Designing a minibinder against a Bacillota head-tail connector protein

The target is a head-tail connector protein from Bacillota, possibly a single domain of it, with this sequence: MSQELLNETKEYLRIEVDYTEEDPFLSNLILAAKEYVKNATSVVVDDSNGLHRLAIFILISHWYENREAVSTGSVSKNLEFSLKSILLQIENCYSGDVL

The starting design is a 77-residue minibinder: ELIRLMILIYREMTKNKPKIKEEDIEKAKEMLEEKIRQAPPEERKEYMLMVEAFIELLEDMYEEAQAEKEEEELLNN

Here is the predicted structure of the unmutated complex.
């Protein structure tokens, strides 16, 4: 797991870098987001690609917030459907496909 | 830059999800379109694709929040 990606994830979630109590959870979310994108697009996440980073950080933010909403029974699966547009663009732009 | 702005917008809107207004989405759209106009020409196509997909995500979030708000208002009447 890249420490730079973990620190960046904390920055976007507004978690202090020296607050390490959630680091294992965040690391798992990063891995899950990368696997989600890979499974949906057949494209391995490139940490330097802006669209890939956008997709994984939105997923991480969603699951981080959704974890806290579990006690209310709320499910935000609509976000996963909304991500289809981003995921399709990753798939199309990665291959150099012309539409 | 664009990704940092998008994540900040996303976080703020999810933080205030029950209070999301249509004007919040329009403000985000204007901010993101400004970033496209400021982008180097070689990056503009990528920026446009990312913004288009991101705005669709925000609109879906707004619709979800509006549905939840309407349900609460019916229960309170």

Every structure and outcome here is a computed prediction, and none has been measured in an experiment.

The first trial swaps Y62V in the binder's third helix, and the design ranks about the same. The tyrosine makes no steady contact with the target, and neither does the valine. Trading a large aromatic ring for a small branched side chain probably matters little because the position sits outside the interface. The starting design remains the best design so far.

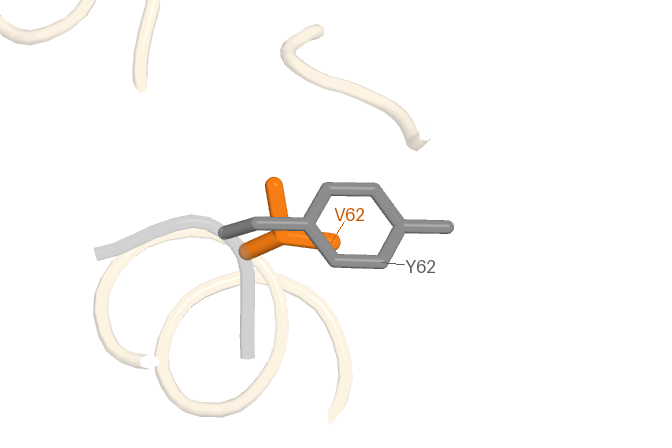
Y62V, with no target residue near enough to draw; in the close-ups the old side chain is gray, the new one orange and the target's residues blue. Here and below, any dashes link polar atoms that lie close in one sampled model; only those that persist from model to model count as bonds in the text.

Trial 2 tries E46Y, earlier in the same helix, and ranks worse. The glutamate only grazes the target's G50 and L51, yet with tyrosine in its place the model can no longer position the binder with confidence. Such light contacts do not explain the loss. The swap removes a negative charge and adds a ring, and either could be responsible. The glutamate stays.

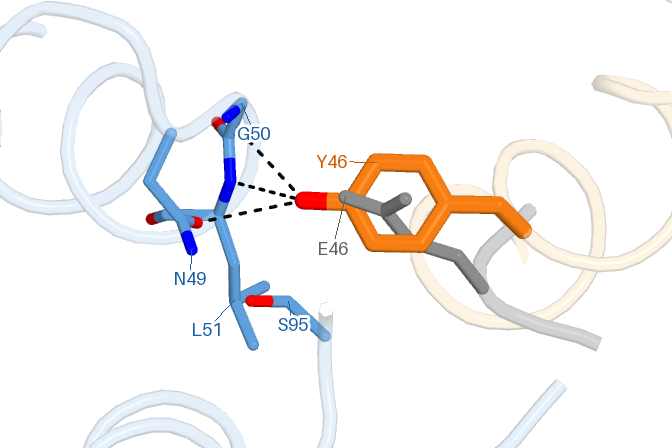
E46Y beside the target's N49, G50, L51 and S95.

Trial 3 combines R11S, A53N and F54Y, and the modelled interface deteriorates. In the first helix, the binder's R11 hydrogen bonds to the backbone of the target's Y12 and L13, leans on L13 and forms a salt bridge with the target's E65. Serine is too short to do all that. In the third helix, the binder's A53 and F54 rest on the target's I86 and I58 respectively, so the other two swaps bring polar groups to greasy surfaces. Any of these could be why no reliable bound arrangement emerges, and all three are dropped.

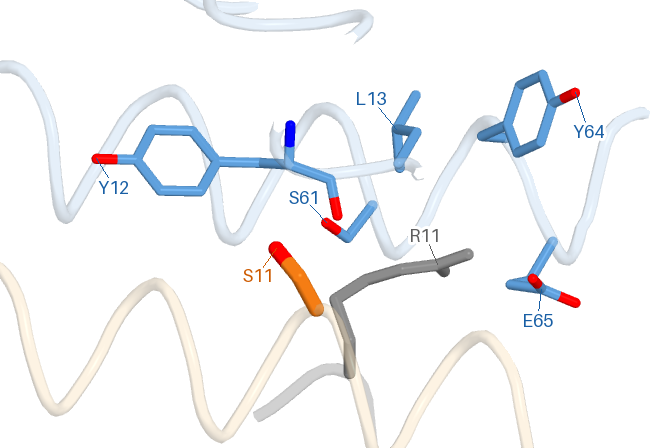
R11S with the target's Y12, L13, S61, Y64 and E65.

With L49N, in trial 4, the ranking is essentially unchanged. This leucine in the binder's third helix just brushes the target's Q89, and asparagine does the same. The position appears to lie at the rim, where a polar side chain serves as well as a hydrophobic one. The swap is not kept.

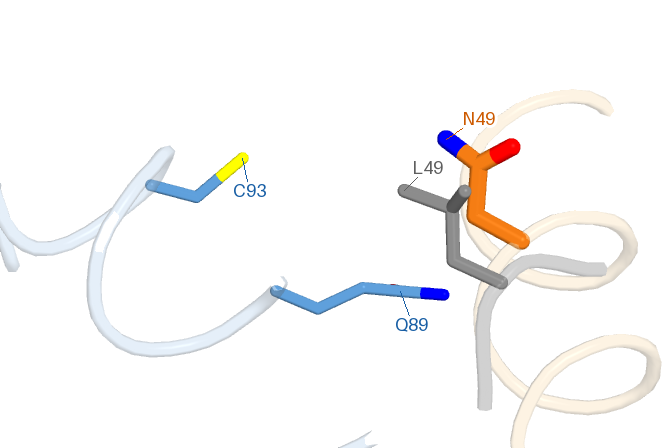
L49N near the target's Q89 and C93.

Trial 5 makes M6W, K17N and E56H together and ranks far worse. The binder's M6, in the first helix, lies against the target's L54, and a rigid tryptophan may not fit where a flexible methionine does. The binder's E56, in the third helix, hydrogen bonds to the target's S85, which a histidine may fail to do. K17 sits in a binder loop with no lasting target contact, making it the least obvious suspect. The predicted complex is too uncertain to tell these effects apart, and the starting design stands.

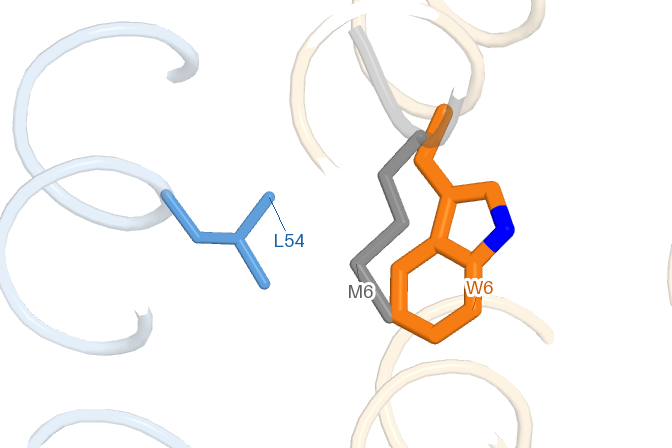
M6W next to the target's L54.

In trial 6, the swaps Y10H, R11K and E46Q are predicted to impair binding. Each looks conservative, but each gives something up. The binder's Y10, in the first helix, covers the target's I58 and S61, and histidine offers a smaller, more polar ring. Lysine keeps the charge of the binder's R11 but lacks the broad guanidinium group that lets arginine share hydrogen bonds among several partners. Glutamine keeps the shape of the binder's E46 without its charge. No dependable placement is found, so the blame cannot be assigned, and none of the swaps is carried forward.

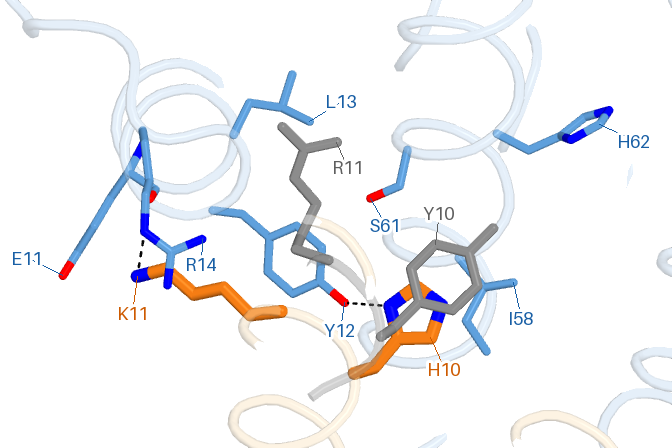
R11K and Y10H among the target's E11, Y12, L13, R14, I58, S61 and H62.

Trial 7 is I7L, in the first helix, and the design ranks level with the best design so far. Leucine nestles against the target's Y12, F57 and I58 just as isoleucine does. Nearby, the binder's Y10 loses touch with the target's S61, and the binder's R11 lets go of the target's L13, at no evident cost. This hydrophobic patch seems to accept either shape of side chain, and the isoleucine is retained.

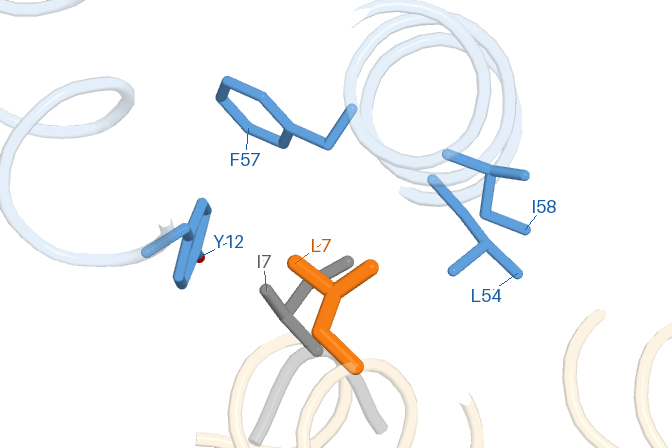
I7L with the target's Y12, L54, F57 and I58.

Trial 8 brings L49W, A53S and L57F to the third helix, and the ranking holds steady. The contacts nevertheless shift a good deal. The tryptophan reaches the target's Y94, S95 and G96, and the serine trades packing on the target's I86 for a hydrogen bond to its Q89. The phenylalanine keeps the leucine's hold on the target's I58, L79 and S82 and extends to L83 and I86.

Elsewhere, the binder's I3, M61 and E64 pick up the target's R53, S82 and F81 respectively, while the binder's M50 and F54 come away from the target's L51 and I58. The gains and losses may simply cancel. A longer list of contacts does not guarantee a better design, and these swaps are set aside.

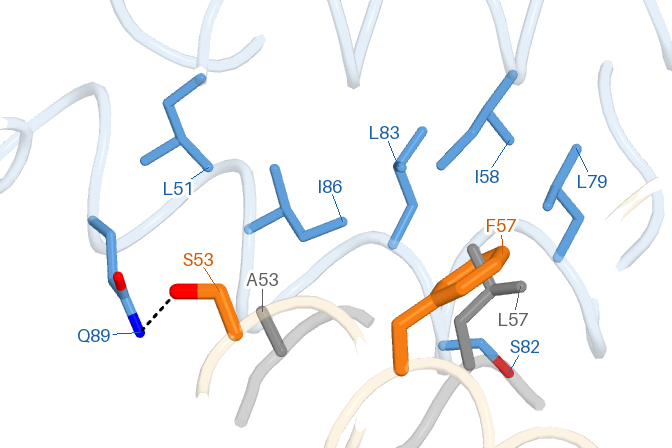
L57F and A53S with the target's L51, I58, L79, S82, L83, I86 and Q89.

Trial 9 tests E46L, and the modelled interface deteriorates. Leucine might seem a natural neighbor for the target's L51, but the binder's placement becomes uncertain. Tyrosine, leucine and glutamine have now all appeared here in designs that rank worse, the glutamine alongside other swaps. All lack the negative charge, which suggests that the charge matters, although the glutamate's faint contacts do not show why. The binder keeps E46.

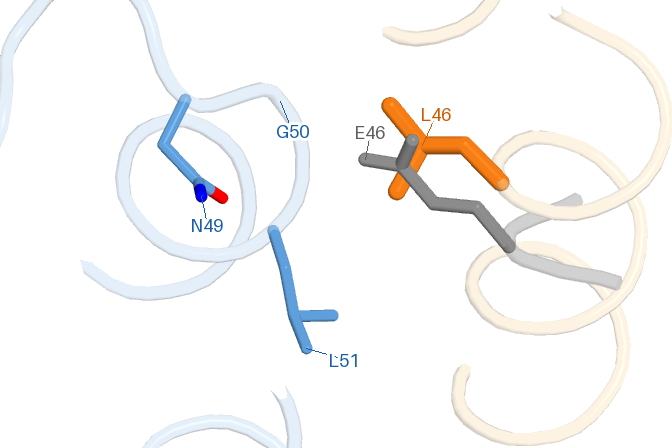
E46L beside the target's N49, G50 and L51.

Trial 10 pairs M6I with A53L and ranks better. Isoleucine at binder position 6 sits against the target's L54, as methionine did. At binder position 53, where alanine packed only against the target's I86, leucine also spans S85 and Q89. The binder's I3 gains contact with the target's R53 and the binder's E64 hydrogen bonds to the target's N78, while the binder's F54 slips off the target's I58. Closer hydrophobic packing is a plausible reason for the gain, but neither swap can claim it alone. Both go forward in the new best design so far.

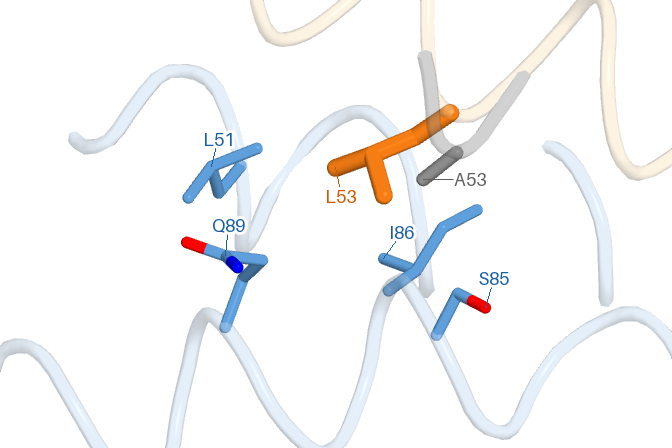
A53L with the target's L51, S85, I86 and Q89.

R11Y, in trial 11, leaves the ranking about where it was. The arginine's salt bridge to the target's E65 and its hydrogen bonds to the backbone of the target's Y12 and L13 disappear, and the tyrosine instead lies against the target's R14 and E65. That polar network is evidently replaceable, perhaps because the ring makes up for it with packing. This also cautions against blaming binder position 11 alone for trials 3 and 6. Arginine stays.

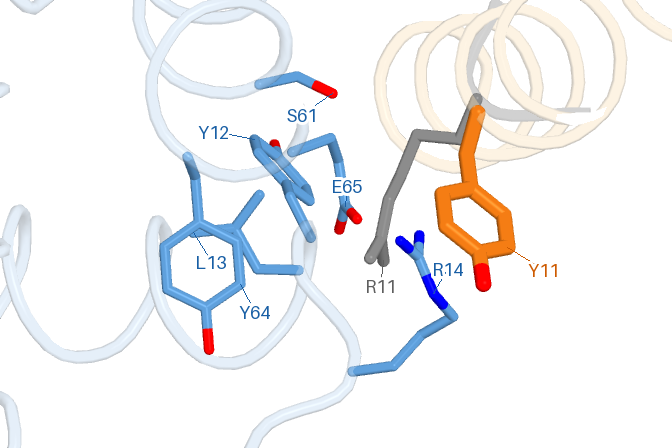
R11Y among the target's Y12, L13, R14, S61, Y64 and E65.

Trial 12 joins E1Q to M50F and ranks far worse, with no trustworthy model of the complex. At the binder's N-terminus, E1 hydrogen bonds to the target's Y12 and forms a salt bridge with its R53, but also sits near the like charge of its E8. Glutamine would remove both the attraction and the repulsion. In the third helix, the binder's M50 fits against the target's G50, L51 and L54. A glycine lets a neighboring helix approach closely, so a stiff ring could plausibly wedge the two apart, though this trial cannot separate the swaps. Both are discarded.

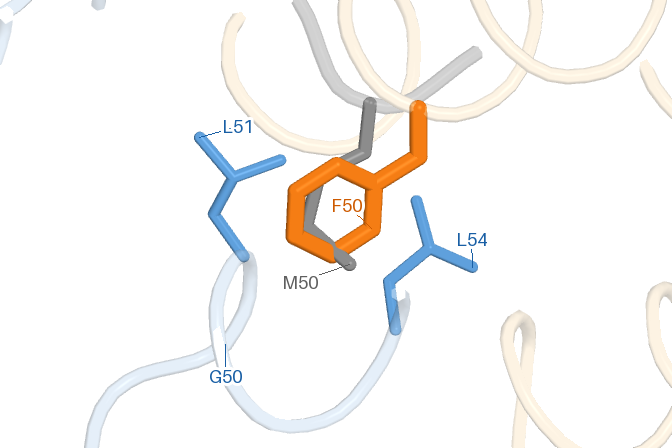
M50F with the target's G50, L51 and L54.

The single swap of trial 13, I3M, is predicted to improve binding. Near the start of the first helix, the isoleucine touches the target's Y12 and R53. Methionine keeps those partners and reaches on to the target's L54 and F57, probably because its longer, unbranched chain can follow the hydrophobic surface further. The binder's E46 also settles against the target's G50, while the binder's M50 loses the target's L54. With no other swap involved, the credit belongs to M3, and it joins the best design so far.

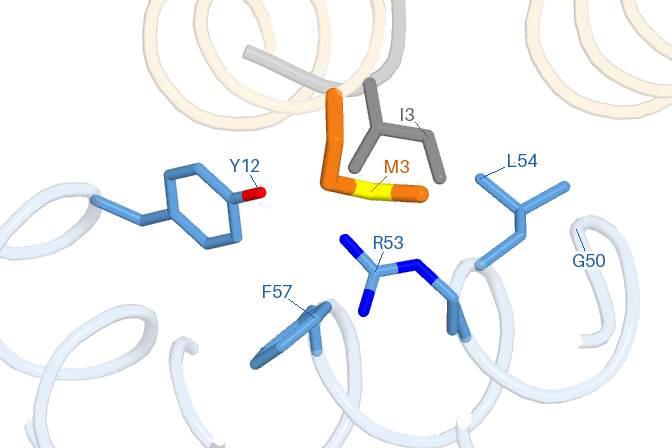
I3M with the target's Y12, G50, R53, L54 and F57.

Trial 14 makes L53A, D60S and E64F along the third helix, and the modelled interface improves. Binder position 53 returns to alanine, giving up the leucine's packing and only skimming the target's L51, L54, I86 and Q89. At binder position 60, the aspartate lay against the target's F81, whereas serine tucks against the target's S82 and hydrogen bonds to it. At binder position 64, the glutamate packed against the target's N78, and phenylalanine spreads over K77, N78 and F81.

The rest of the helix adjusts too. The binder's F54 meets the target's L54, the binder's L57 meets the target's L83, and the backbone of the binder's M61 hydrogen bonds to the target's N78, though the binder's L49 leaves the target's L51. An aromatic ring should suit the target's F81 and the carbon chain of its K77, but that is an inference from a combined change. All three swaps enter the best design so far.

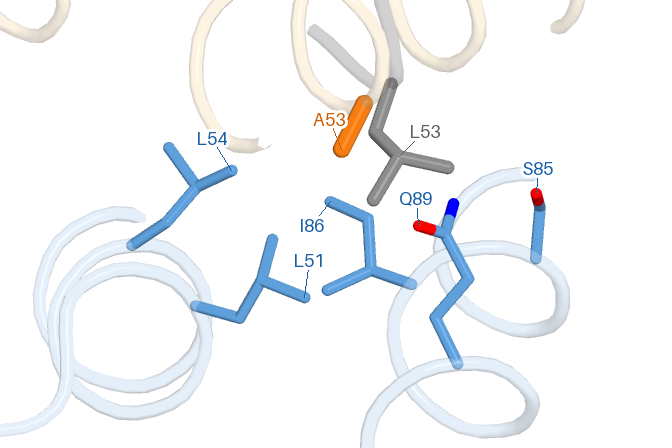
L53A with the target's L51, L54, S85, I86 and Q89.

Trial 15 swaps E1S, and the design ranks better. The binder's glutamate gives up its salt bridge to the target's R53 and its hydrogen bond to the target's Y12, which the serine only grazes. The unfavorable approach to the target's E8 goes as well, and the binder's L49 regains the target's L51. Relief of that repulsion may outweigh the lost bonds. Glutamine would also have removed the charge, so this result points toward M50F as the likelier problem in trial 12, without proving it. Serine becomes part of the best design so far.

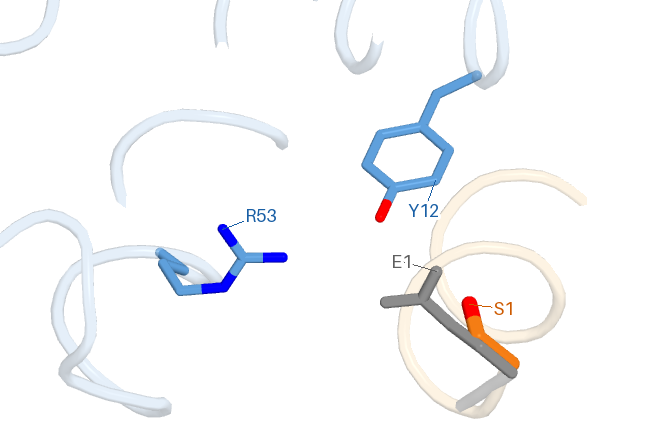
E1S near the target's Y12 and R53.

In trial 16, A53F makes no appreciable difference to the ranking. Where the binder's alanine hardly reaches the target, phenylalanine presses against the target's L51, S85, I86 and Q89. There is apparently room for a ring, but filling it earns nothing. Together with the return to alanine in trial 14, this suggests that bulk here is optional, so the alanine is left in place.

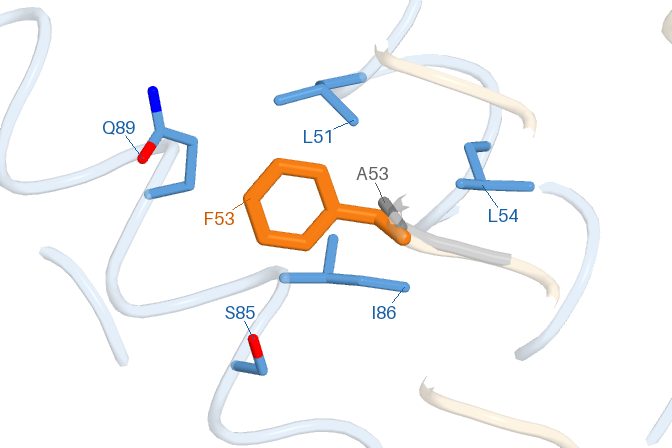
A53F with the target's L51, L54, S85, I86 and Q89.

Trial 17 groups E12F, K15R and A65G, and the result ranks on a par with the best design so far. Binder position 12, in the first helix, has no steady target contact as either glutamate or phenylalanine. Binder position 65, in the third, just brushes the target's N78 as either alanine or glycine. In the loop after the first helix, the new arginine forms a salt bridge to the target's E65 that the lysine did not, and elsewhere the binder's E56 packs against the target's S85. The salt bridge may add little because the binder's R11 already pairs with the same glutamate. None of the swaps is kept.

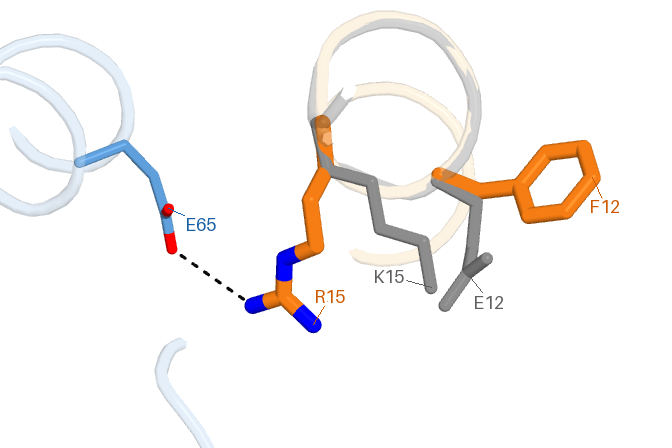
K15R and E12F, with the target's E65.

Trial 18 tries L8R with S60D, and the modelled interface is neither better nor worse. In the first helix, the binder's leucine hardly meets the target's R14, and arginine puts a like charge close to it. The aspartate lies against the target's F81 and S82 but lacks the serine's hydrogen bond. The binder's E56 and L57 gain packing on the target's S85 and I86 respectively, and the binder's L49 loses the target's L51. Since aspartate returns with no net penalty, E64F looks the likelier source of the gain in trial 14, although it was never tested alone. The binder keeps L8 and S60.

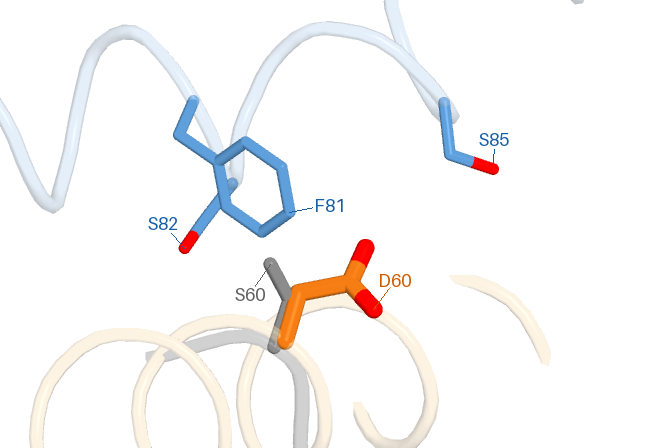
S60D with the target's F81, S82 and S85.

Trial 19 makes E46D and ranks about the same. By now the binder's glutamate hydrogen bonds to the backbone of the target's G50, while the shorter aspartate makes no steady contact at all. That bond therefore seems dispensable. Aspartate is both the only replacement tried here that keeps the negative charge and the only one that holds its rank, which fits the idea that charge matters more than any particular contact, though it was tested in a later design than the others. Glutamate remains.

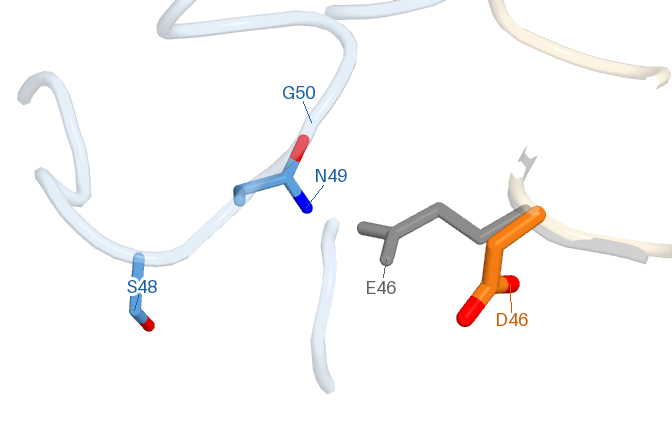
E46D beside the target's S48, N49 and G50.

The overall best is the design from trial 15, which ranks far better than the start and has a confidently predicted interface. It carries E1S, I3M, M6I, D60S and E64F, with position 53 back at its original alanine: SLMRLIILIYREMTKNKPKIKEEDIEKAKEMLEEKIRQAPPEERKEYMLMVEAFIELLESMYEFAQAEKEEEELLNN

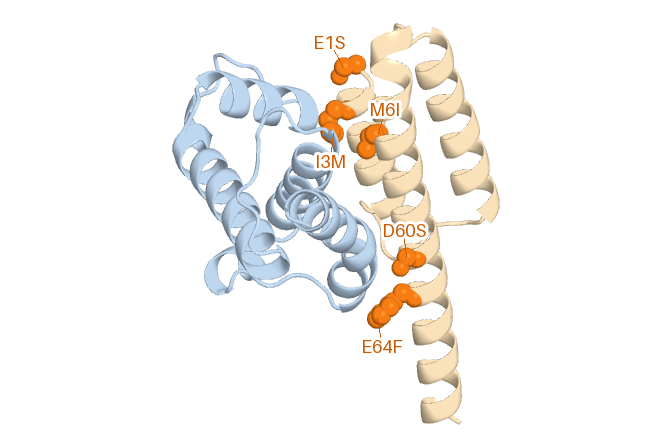
The whole final complex, with the target pale blue, the binder pale orange and the side chains that differ from the start as orange spheres.

For this target, the predictions favor two helices laid across a largely hydrophobic surface. On the binder's first helix, position 3 does better with a long, flexible methionine that reaches the target's Y12, R53, L54 and F57. Isoleucine at 6 covers the target's L54, isoleucine or leucine at 7 meets its Y12 and F57, and tyrosine at 10 covers its I58 and S61. Along the polar edge, the binder's R4 pairs with the target's E11 and the binder's R11 with the target's E65, although tyrosine can stand in at 11. At position 1, a small neutral serine is preferred to a glutamate close to the target's E8.

On the binder's third helix, the favored pattern is an acid at 46, methionine at 50 against the target's G50, and hydrophobic side chains at 54 and 57 against the target's L54, I58 and L83. The binder's E56 and S60 hydrogen bond to the target's S85 and S82, with aspartate tolerated at 60. The binder's M61 lies against the target's N78, and an aromatic ring at 64 covers the target's K77, N78 and F81. Binder positions 49, 53 and 62 are comparatively forgiving.

The clearest thing the predictions argue against is replacing the acid at binder position 46 with a neutral side chain. Large rings at 6 or 50, and more polar residues at 10 or 54, also deserve caution, though each appeared only alongside other swaps. Extra bulk or an extra salt bridge at the rim brings no predicted gain in these trials.